The target was very short patch repair endonuclease, a bacterial enzyme that nicks DNA at T:G mismatches. Its site ran from the N-terminal tail along the first helices, with aromatic and polar loop residues on one side and a basic patch on the other.

Target sequence: MADIVDTETRSRMMSAVRAKNSKLEIAVRRRLFAAGFRYRLHRKGLPGTPDLVFAKYQAVLFVHGCFWHYHGCHLSKIPSTRSSWWKEKLEANRRRDSKVMSELRNLGWRVLIVWECSFRKSKIDRKNALDSIAEQVGCFLKSEKRLLEIPRLKQRTQK

Starting design, a two-helix minibinder of 63 residues: QNYLYQIMEVMGKAMPYAEKLEAGIELTPEEQAEFDELRRELTRLIPLFVKDQMEDAKEIAEQ

Predicted structure:
Amino acid sequence: MADIVDTETRSRMMSAVRAKNSKLEIAVRRRLFAAGFRYRLHRKGLPGTPDLVFAKYQAVLFVHGCFWHYHGCHLSKIPSTRSSWWKEKLEANRRRDSKVMSELRNLGWRVLIVWECSFRKSKIDRKNALDSIAEQVGCFLKSEKRLLEIPRLKQRTQK
Amino acid sequence: QNYLYQIMEVMGKAMPYAEKLEAGIELTPEEQAEFDELRRELTRLIPLFVKDQMEDAKEIAEQ
């Protein structure tokens, strides 16, 4: 793997992904702060190291990239070459995320996930998308709900 | 414009060659030429992905 792409190029890819996710997190938390919500960033000692911790509301928020966290949306399409290898790698990531969510739930935390695709709708006013994300987060924080994913995907058939 | 998907497709084509090299197996001239072409394609695609991500980041920050 290392011989396919050099270290500097790989680092630039990862830095660009982090920069985008960081800006999304900032845009959401600024809106929440303006609405009167308070939080802490990257609280150590919590499973998965949530991006935001709303202690007053016993809630945590993650910003997830859709491909790497295997969301199941149009941004997480499995490559056709070496598809079995990719599927196993991405499913392992999803299993790790599920374990983190279970650990957080067992500790009494409510969980928010803001997916990358919530922002990427090119035909939508980007400000309106960010305002909508923040409004949904705020509503969740004031509710009794235990989990919210933004956006919601179509439900799986119950087995 | 899903550059990440395109990058992962090319990476998948290149992986058998990289696996041979890691195992100490030489590539044939034909295999080496294909591997080099795939690496060139990644050199083209990765900057496009980075630019796309940074444009999204800029648009978010402006809101």

Every structure and every effect on binding here was computed, not measured. All mutations were in the binder, and residues given by three-letter name are the target's unless marked otherwise.

The first mutant changed glycine 12 to serine and isoleucine 46 to glycine. The glycine, in helix 1, had grazed Thr81 and Arg82; the isoleucine, in helix 2, had rested on Val5, Thr9 and Met13. For this variant, the predicted strength of binding grew, and it became the running best. The serine hydrogen-bonded to Trp86 and the Thr81 backbone, plausibly outweighing the packing surrendered at position 46.

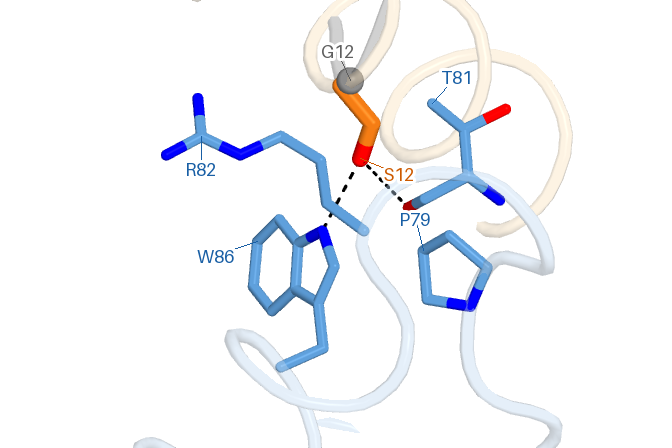
Glycine 12 (gray) to serine (orange), with the target's Thr81, Arg82 and Trp86 in blue. Here and below, any dashes link polar atoms that lie close in one sampled model; some don't hold up in repeat predictions, and the text doesn't count them.

Next came tyrosine 5 to glutamate and alanine 14 to leucine, in helix 1. The tyrosine had lain against Lys77 and Pro79, the alanine against Ile4. In silico, the pair lowered affinity sharply. Leucine still met Ile4, while glutamate formed a salt bridge with Lys77 but left Pro79, perhaps a poor exchange for a ring against proline.

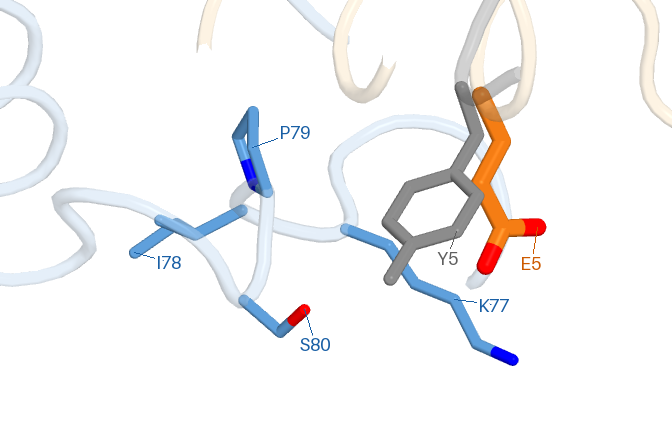
Tyrosine 5 to glutamate, beside the target's Lys77 and Pro79.

In helix 2, phenylalanine 49 to glutamate and aspartate 52 to alanine replaced a ring covering Met13 and Val17 and an acid paired with Arg120. Under these mutations, modelled binding was far worse. Neither new residue held a lasting contact, and a carboxylate presumably suited that greasy patch badly.

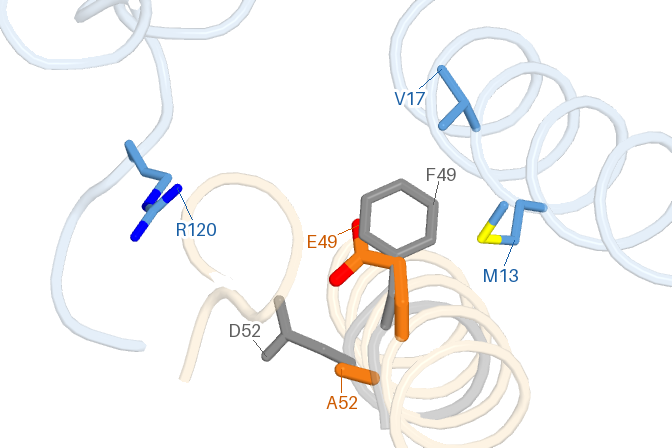
Phenylalanine 49 to glutamate and aspartate 52 to alanine, with the target's Met13, Val17 and Arg120.

Isoleucine 7 to valine and alanine 61 to phenylalanine altered residues touching Met13 and Lys23, respectively. Relative to the running best, this mutant was predicted to bind worse. Both contacts survived, leaving no clear local explanation, although the binder's Asp52 lost its bridge to Arg120.

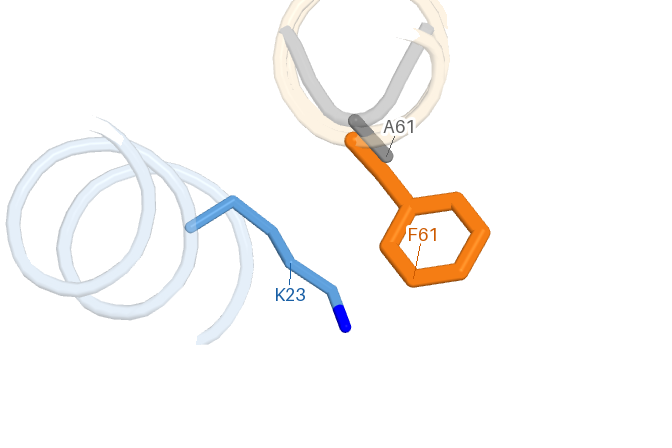
Alanine 61 to phenylalanine, beside the target's Lys23.

Serine 12 to tyrosine replaced the hydroxyl bonded to Thr81 and Trp86, and came with alanine 18 to arginine, over Ile4. The computed strength of binding shrank. Arginine stayed on Ile4, but tyrosine shifted to Arg82 and Ser83, and the binder's Glu9 lost hydrogen bonds to Ser80 and Thr81. The ring may have been too bulky for this loop.

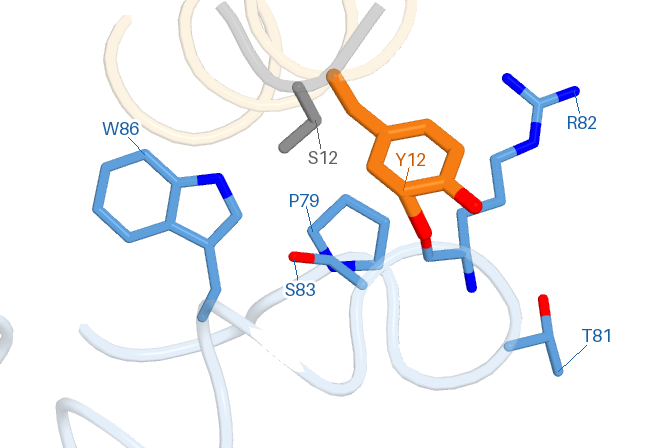
Serine 12 to tyrosine, among the target's Thr81, Arg82, Ser83 and Trp86.

Serine 12 to aspartate revisited that spot, alongside methionine 8 to phenylalanine, where the methionine had met Phe67 and Trp86. In silico, affinity fell. Phenylalanine added Trp68 and aspartate kept the Trp86 hydrogen bond, but not the one to the Thr81 backbone. The binder's Glu9 again lost loop hydrogen bonds, suggesting that the loop preferred a small, neutral donor at position 12.

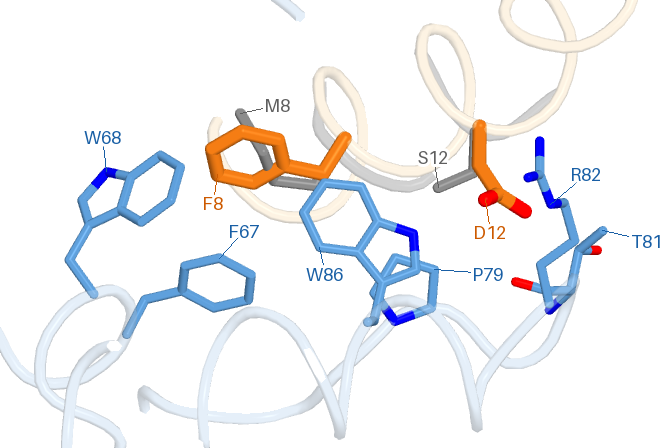
Methionine 8 to phenylalanine and serine 12 to aspartate, with the target's Phe67, Trp68, Thr81 and Trp86.

Methionine 15 to arginine was paired with phenylalanine 49 to methionine. The old methionine had touched Met1, Arg82 and Trp85, the phenylalanine Met13 and Val17. Under this pair, predicted binding was much worse. Position 49 kept its partners, but the arginine retained only Arg82, probably trading hydrophobic contact for charge repulsion.

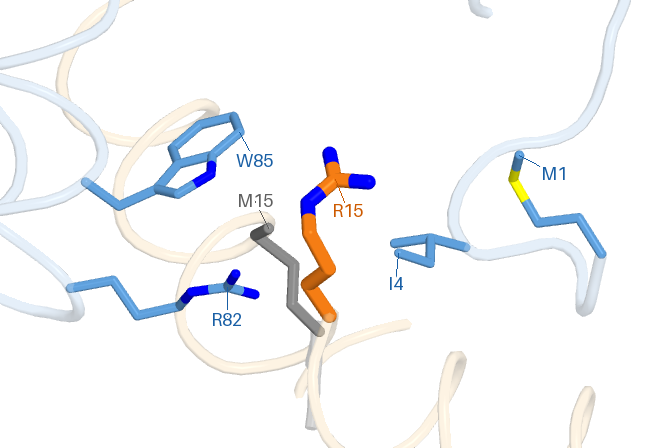
Methionine 15 to arginine, near the target's Met1, Arg82 and Trp85.

Asparagine 2 to aspartate and lysine 13 to arginine changed a loop residue brushing His74 and Leu75 and a helical one leaning on Thr81. The mutant was expected to bind about as well as the running best, and was not kept. Aspartate only skimmed Arg120 and arginine stayed on Thr81, consistent with peripheral roles.

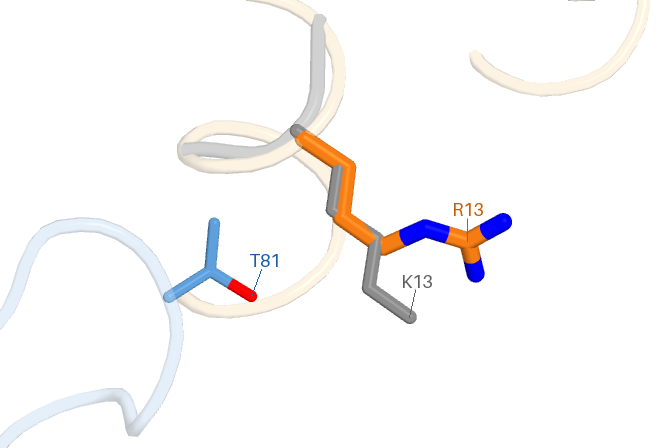
Lysine 13 to arginine, beside the target's Thr81.

Isoleucine 7 to threonine, on Met13, accompanied arginine 39 to glutamate, at the fringe of Asp3 and Ile4. For this variant, modelled binding weakened. Threonine still reached Met13, glutamate scarcely met Val5, and the binder's Ala14 and Leu42 came off Ile4. A looser hold on the tail, or less hydrophobic cover for Met13, could have been responsible.

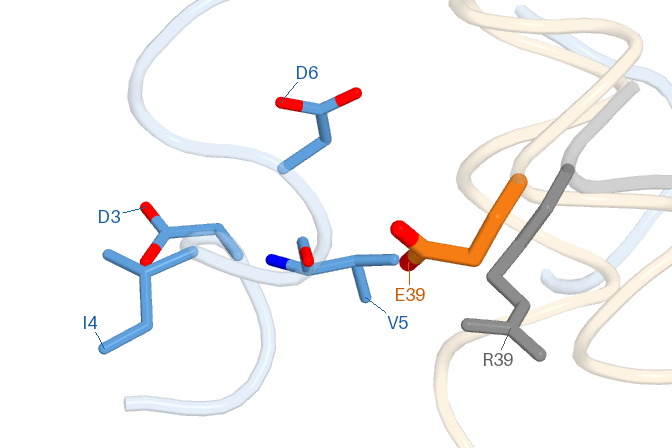
Arginine 39 to glutamate, near the target's Asp3, Ile4 and Val5.

Glutamate 19 to asparagine and phenylalanine 49 to valine replaced the salt-bridge partner of Arg82 and the ring over Met13 and Val17. In silico, affinity dropped steeply. Asparagine found no stable partner and valine reached only Met13, so either loss might have mattered.

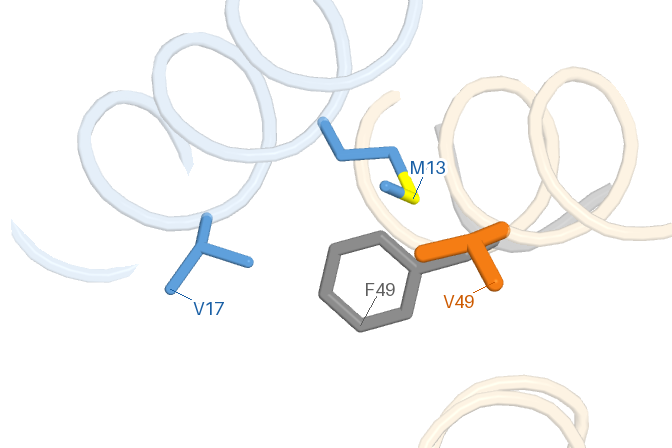
Phenylalanine 49 to valine, with the target's Met13 and Val17.

Glutamate 19 to aspartate was then combined with phenylalanine 49 to valine, at the same contacts. Under these mutations, computed binding was again far worse than for the running best. Aspartate preserved the Arg82 bridge without rescuing the design, which pointed toward the short valine and its loss of Val17.

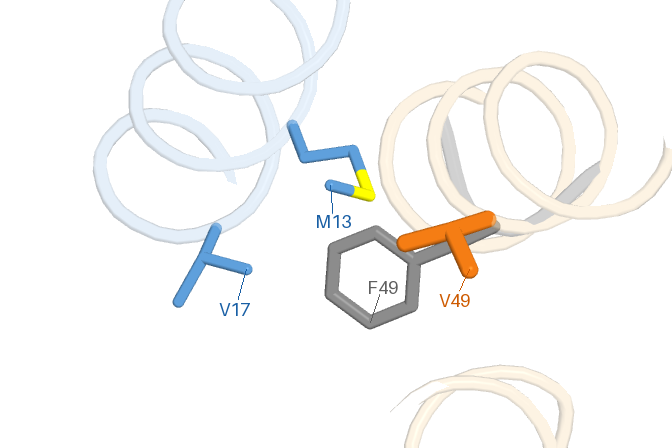
Phenylalanine 49 to valine, facing the target's Met13 and Val17.

Methionine 8 to leucine, against Phe67 and Trp86, came with leucine 42 to isoleucine, against Ile4. Relative to the running best, the mutant was predicted to bind better, and both mutations were carried forward. The new leucine added Pro79, isoleucine moved to Val5, and the binder's Met15 gained Trp86. The benefit seemed to lie in better-fitting hydrophobic shapes, though neither mutation was tested alone.

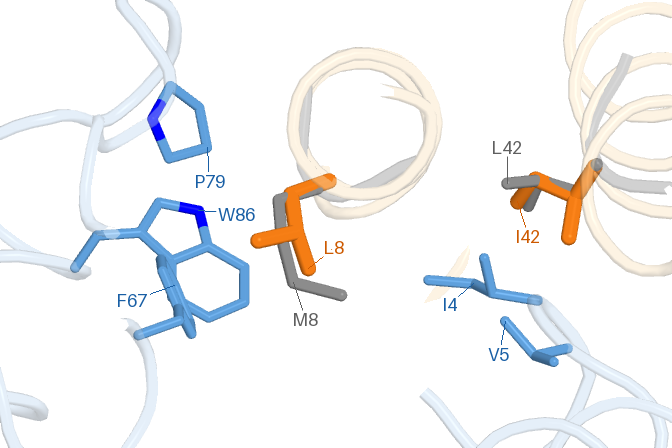
Methionine 8 to leucine and leucine 42 to isoleucine, with the target's Ile4, Val5, Phe67, Pro79 and Trp86.

Arginine 39 to tyrosine and glutamine 53 to valine altered helix 2 where it met Ile4 and Ala16. The predicted strength of binding shrank greatly. Both contacts persisted and valine added Lys20. The binder's Met15 slipped off Trp86, but the contacts hardly explained so large a fall.

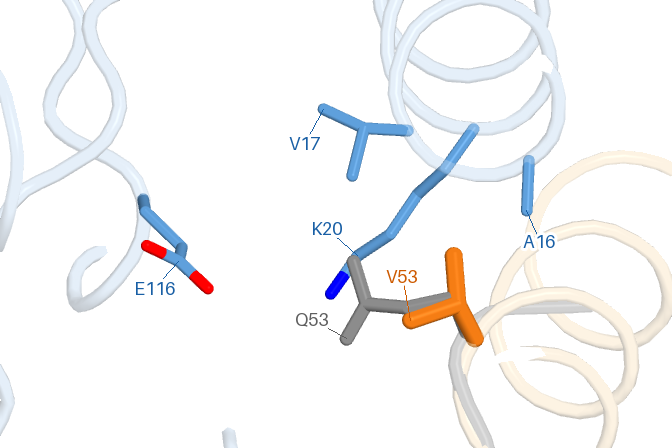
Glutamine 53 to valine, near the target's Ala16 and Lys20.

Lysine 13 to glutamate and proline 47 to asparagine followed. The lysine had rested on Thr81, while the proline had no regular partner. In silico, the pair raised affinity, giving a new running best. Glutamate only grazed Thr81, and asparagine hydrogen-bonded to Arg12. That bond, removing a proline from helix 2, or less positive charge near a basic surface might each have helped.

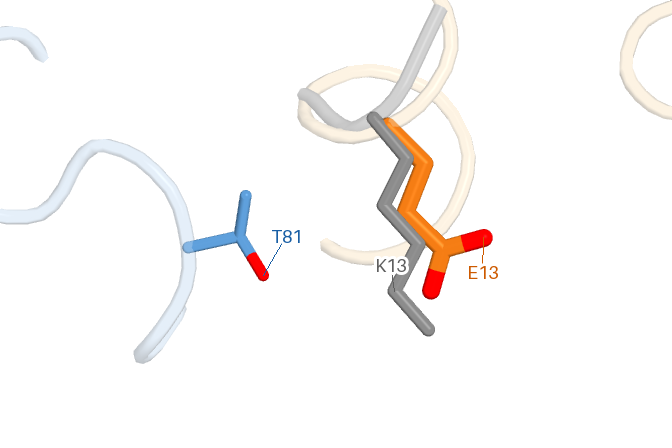
Lysine 13 to glutamate, beside the target's Thr81.

Leucine 8 to methionine reverted a residue now nestled among Phe67, Trp68, Pro79 and Trp86, while phenylalanine 49 to isoleucine changed the cover of Met13 and Val17. Under this pair, modelled binding was worse. Methionine lost Trp68 and isoleucine missed Val17, so both hydrophobic patches were probably less well filled.

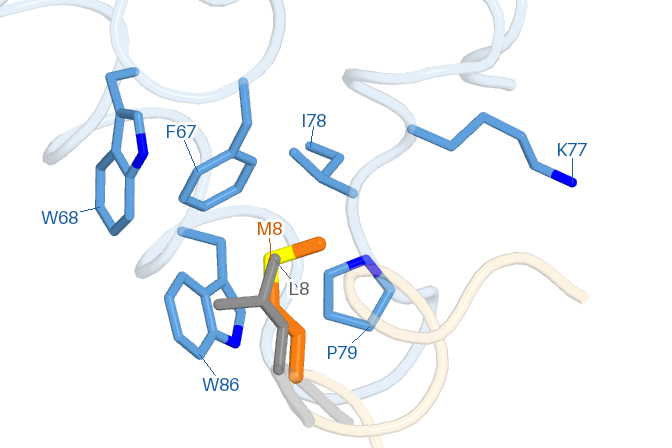
Leucine 8 to methionine, among the target's Phe67, Trp68, Pro79 and Trp86.

Leucine 21 to valine lay away from the interface, whereas glutamine 63 to histidine changed the terminal residue touching Arg31, Arg126, Lys127 and Leu130. The mutant was expected to bind much like the running best, which stayed in place. Histidine lost Leu130 but kept the Arg31 hydrogen bond, understandably, since the binder's backbone made it.

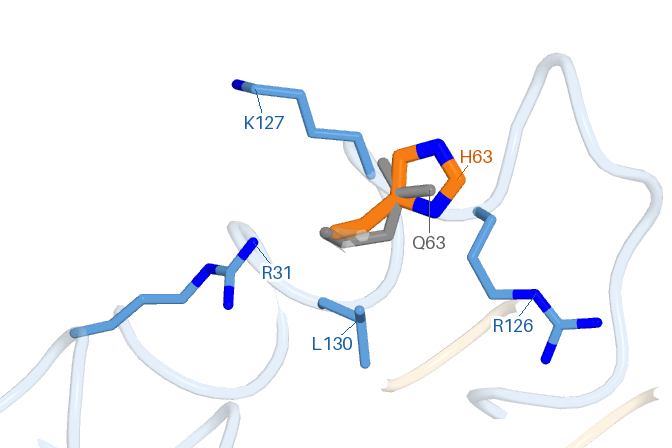
Glutamine 63 to histidine, with the target's Arg31, Arg126, Lys127 and Leu130.

Glycine 46 to threonine was joined by aspartate 56 to tyrosine. The glycine had skimmed Thr9 and Met13; the aspartate had formed salt bridges with Lys20 and Arg126. For this variant, computed binding strength fell sharply. Threonine settled against Thr9 and Met13, and tyrosine hydrogen-bonded to the backbones of Phe119 and Arg120. The added contacts apparently could not replace charge pairing in this basic patch.

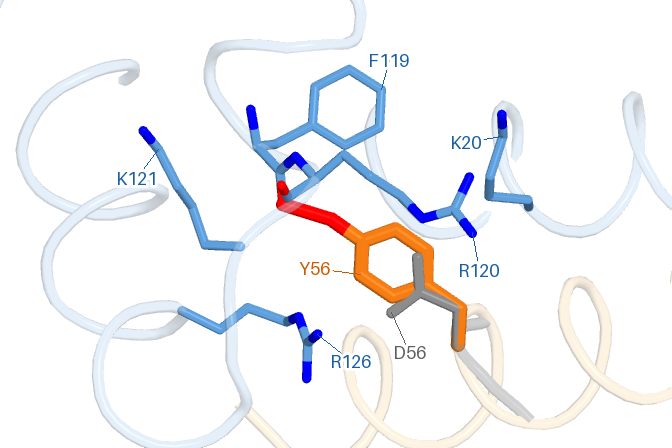
Aspartate 56 to tyrosine, among the target's Lys20, Phe119, Arg120 and Arg126.

Isoleucine 60 to valine shortened a side chain lying among Lys20, Lys23, Arg126 and Leu130, and alanine 61 to phenylalanine enlarged one on Lys23. In silico, affinity was far lower. Valine lost Lys20, while phenylalanine added Arg30. Both mutants carrying this phenylalanine fared poorly, hinting that bulk was unwelcome there, but both also shortened an isoleucine.

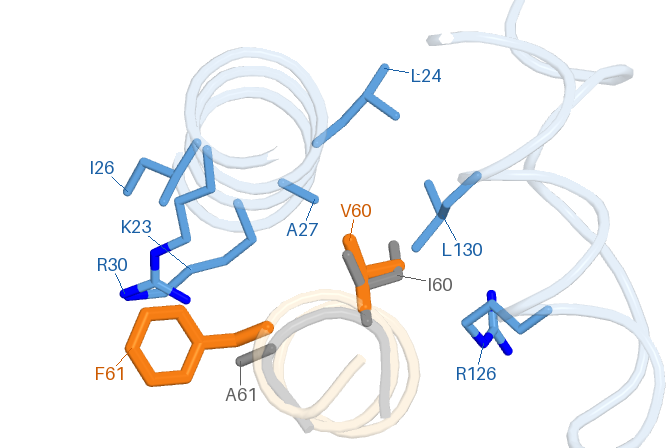
Isoleucine 60 to valine and alanine 61 to phenylalanine, with the target's Lys23, Arg30, Arg126 and Leu130.

The best design overall combined methionine 8 to leucine, glycine 12 to serine, lysine 13 to glutamate, leucine 42 to isoleucine, isoleucine 46 to glycine and proline 47 to asparagine. It was predicted to bind far better than the start, with a confidently modelled interface.

Final sequence: QNYLYQILEVMSEAMPYAEKLEAGIELTPEEQAEFDELRREITRLGNLFVKDQMEDAKEIAEQ

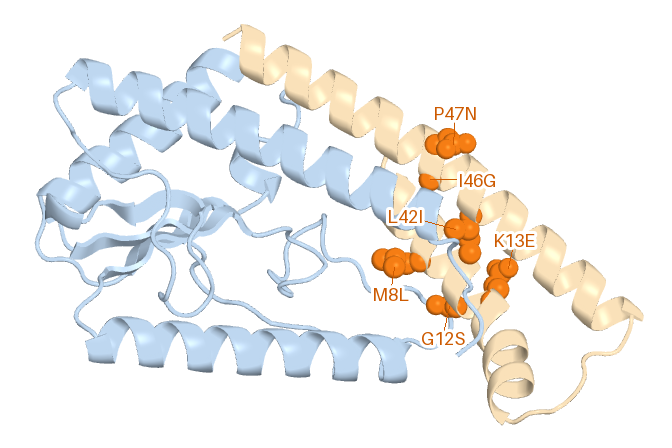
The final complex, with the target pale blue, the binder pale orange and side chains that differ from the start as orange spheres.

Along helix 1, the predictions favored leucine at binder position 8 for the aromatic cluster around Trp86, and serine at 12 with glutamate at 9 to hydrogen-bond the loop around Thr81. They also favored retaining tyrosine at 5, isoleucine at 7 and methionine at 15. Along helix 2, they favored isoleucine at 42 against Val5, asparagine at 47 for Arg12, phenylalanine at 49 across Met13 and Val17, an acid at 56 between Lys20 and Arg126, and isoleucine at 60.

Because mutations came in pairs, these preferences remained inferences, firmest at position 49, where every mutant lacking the ring was predicted to bind worse. The predictions also argued against bulk or charge at 12, a positive charge at 15 beside Arg82, a large ring at 61, and giving up the salt bridges at 56 for extra contact.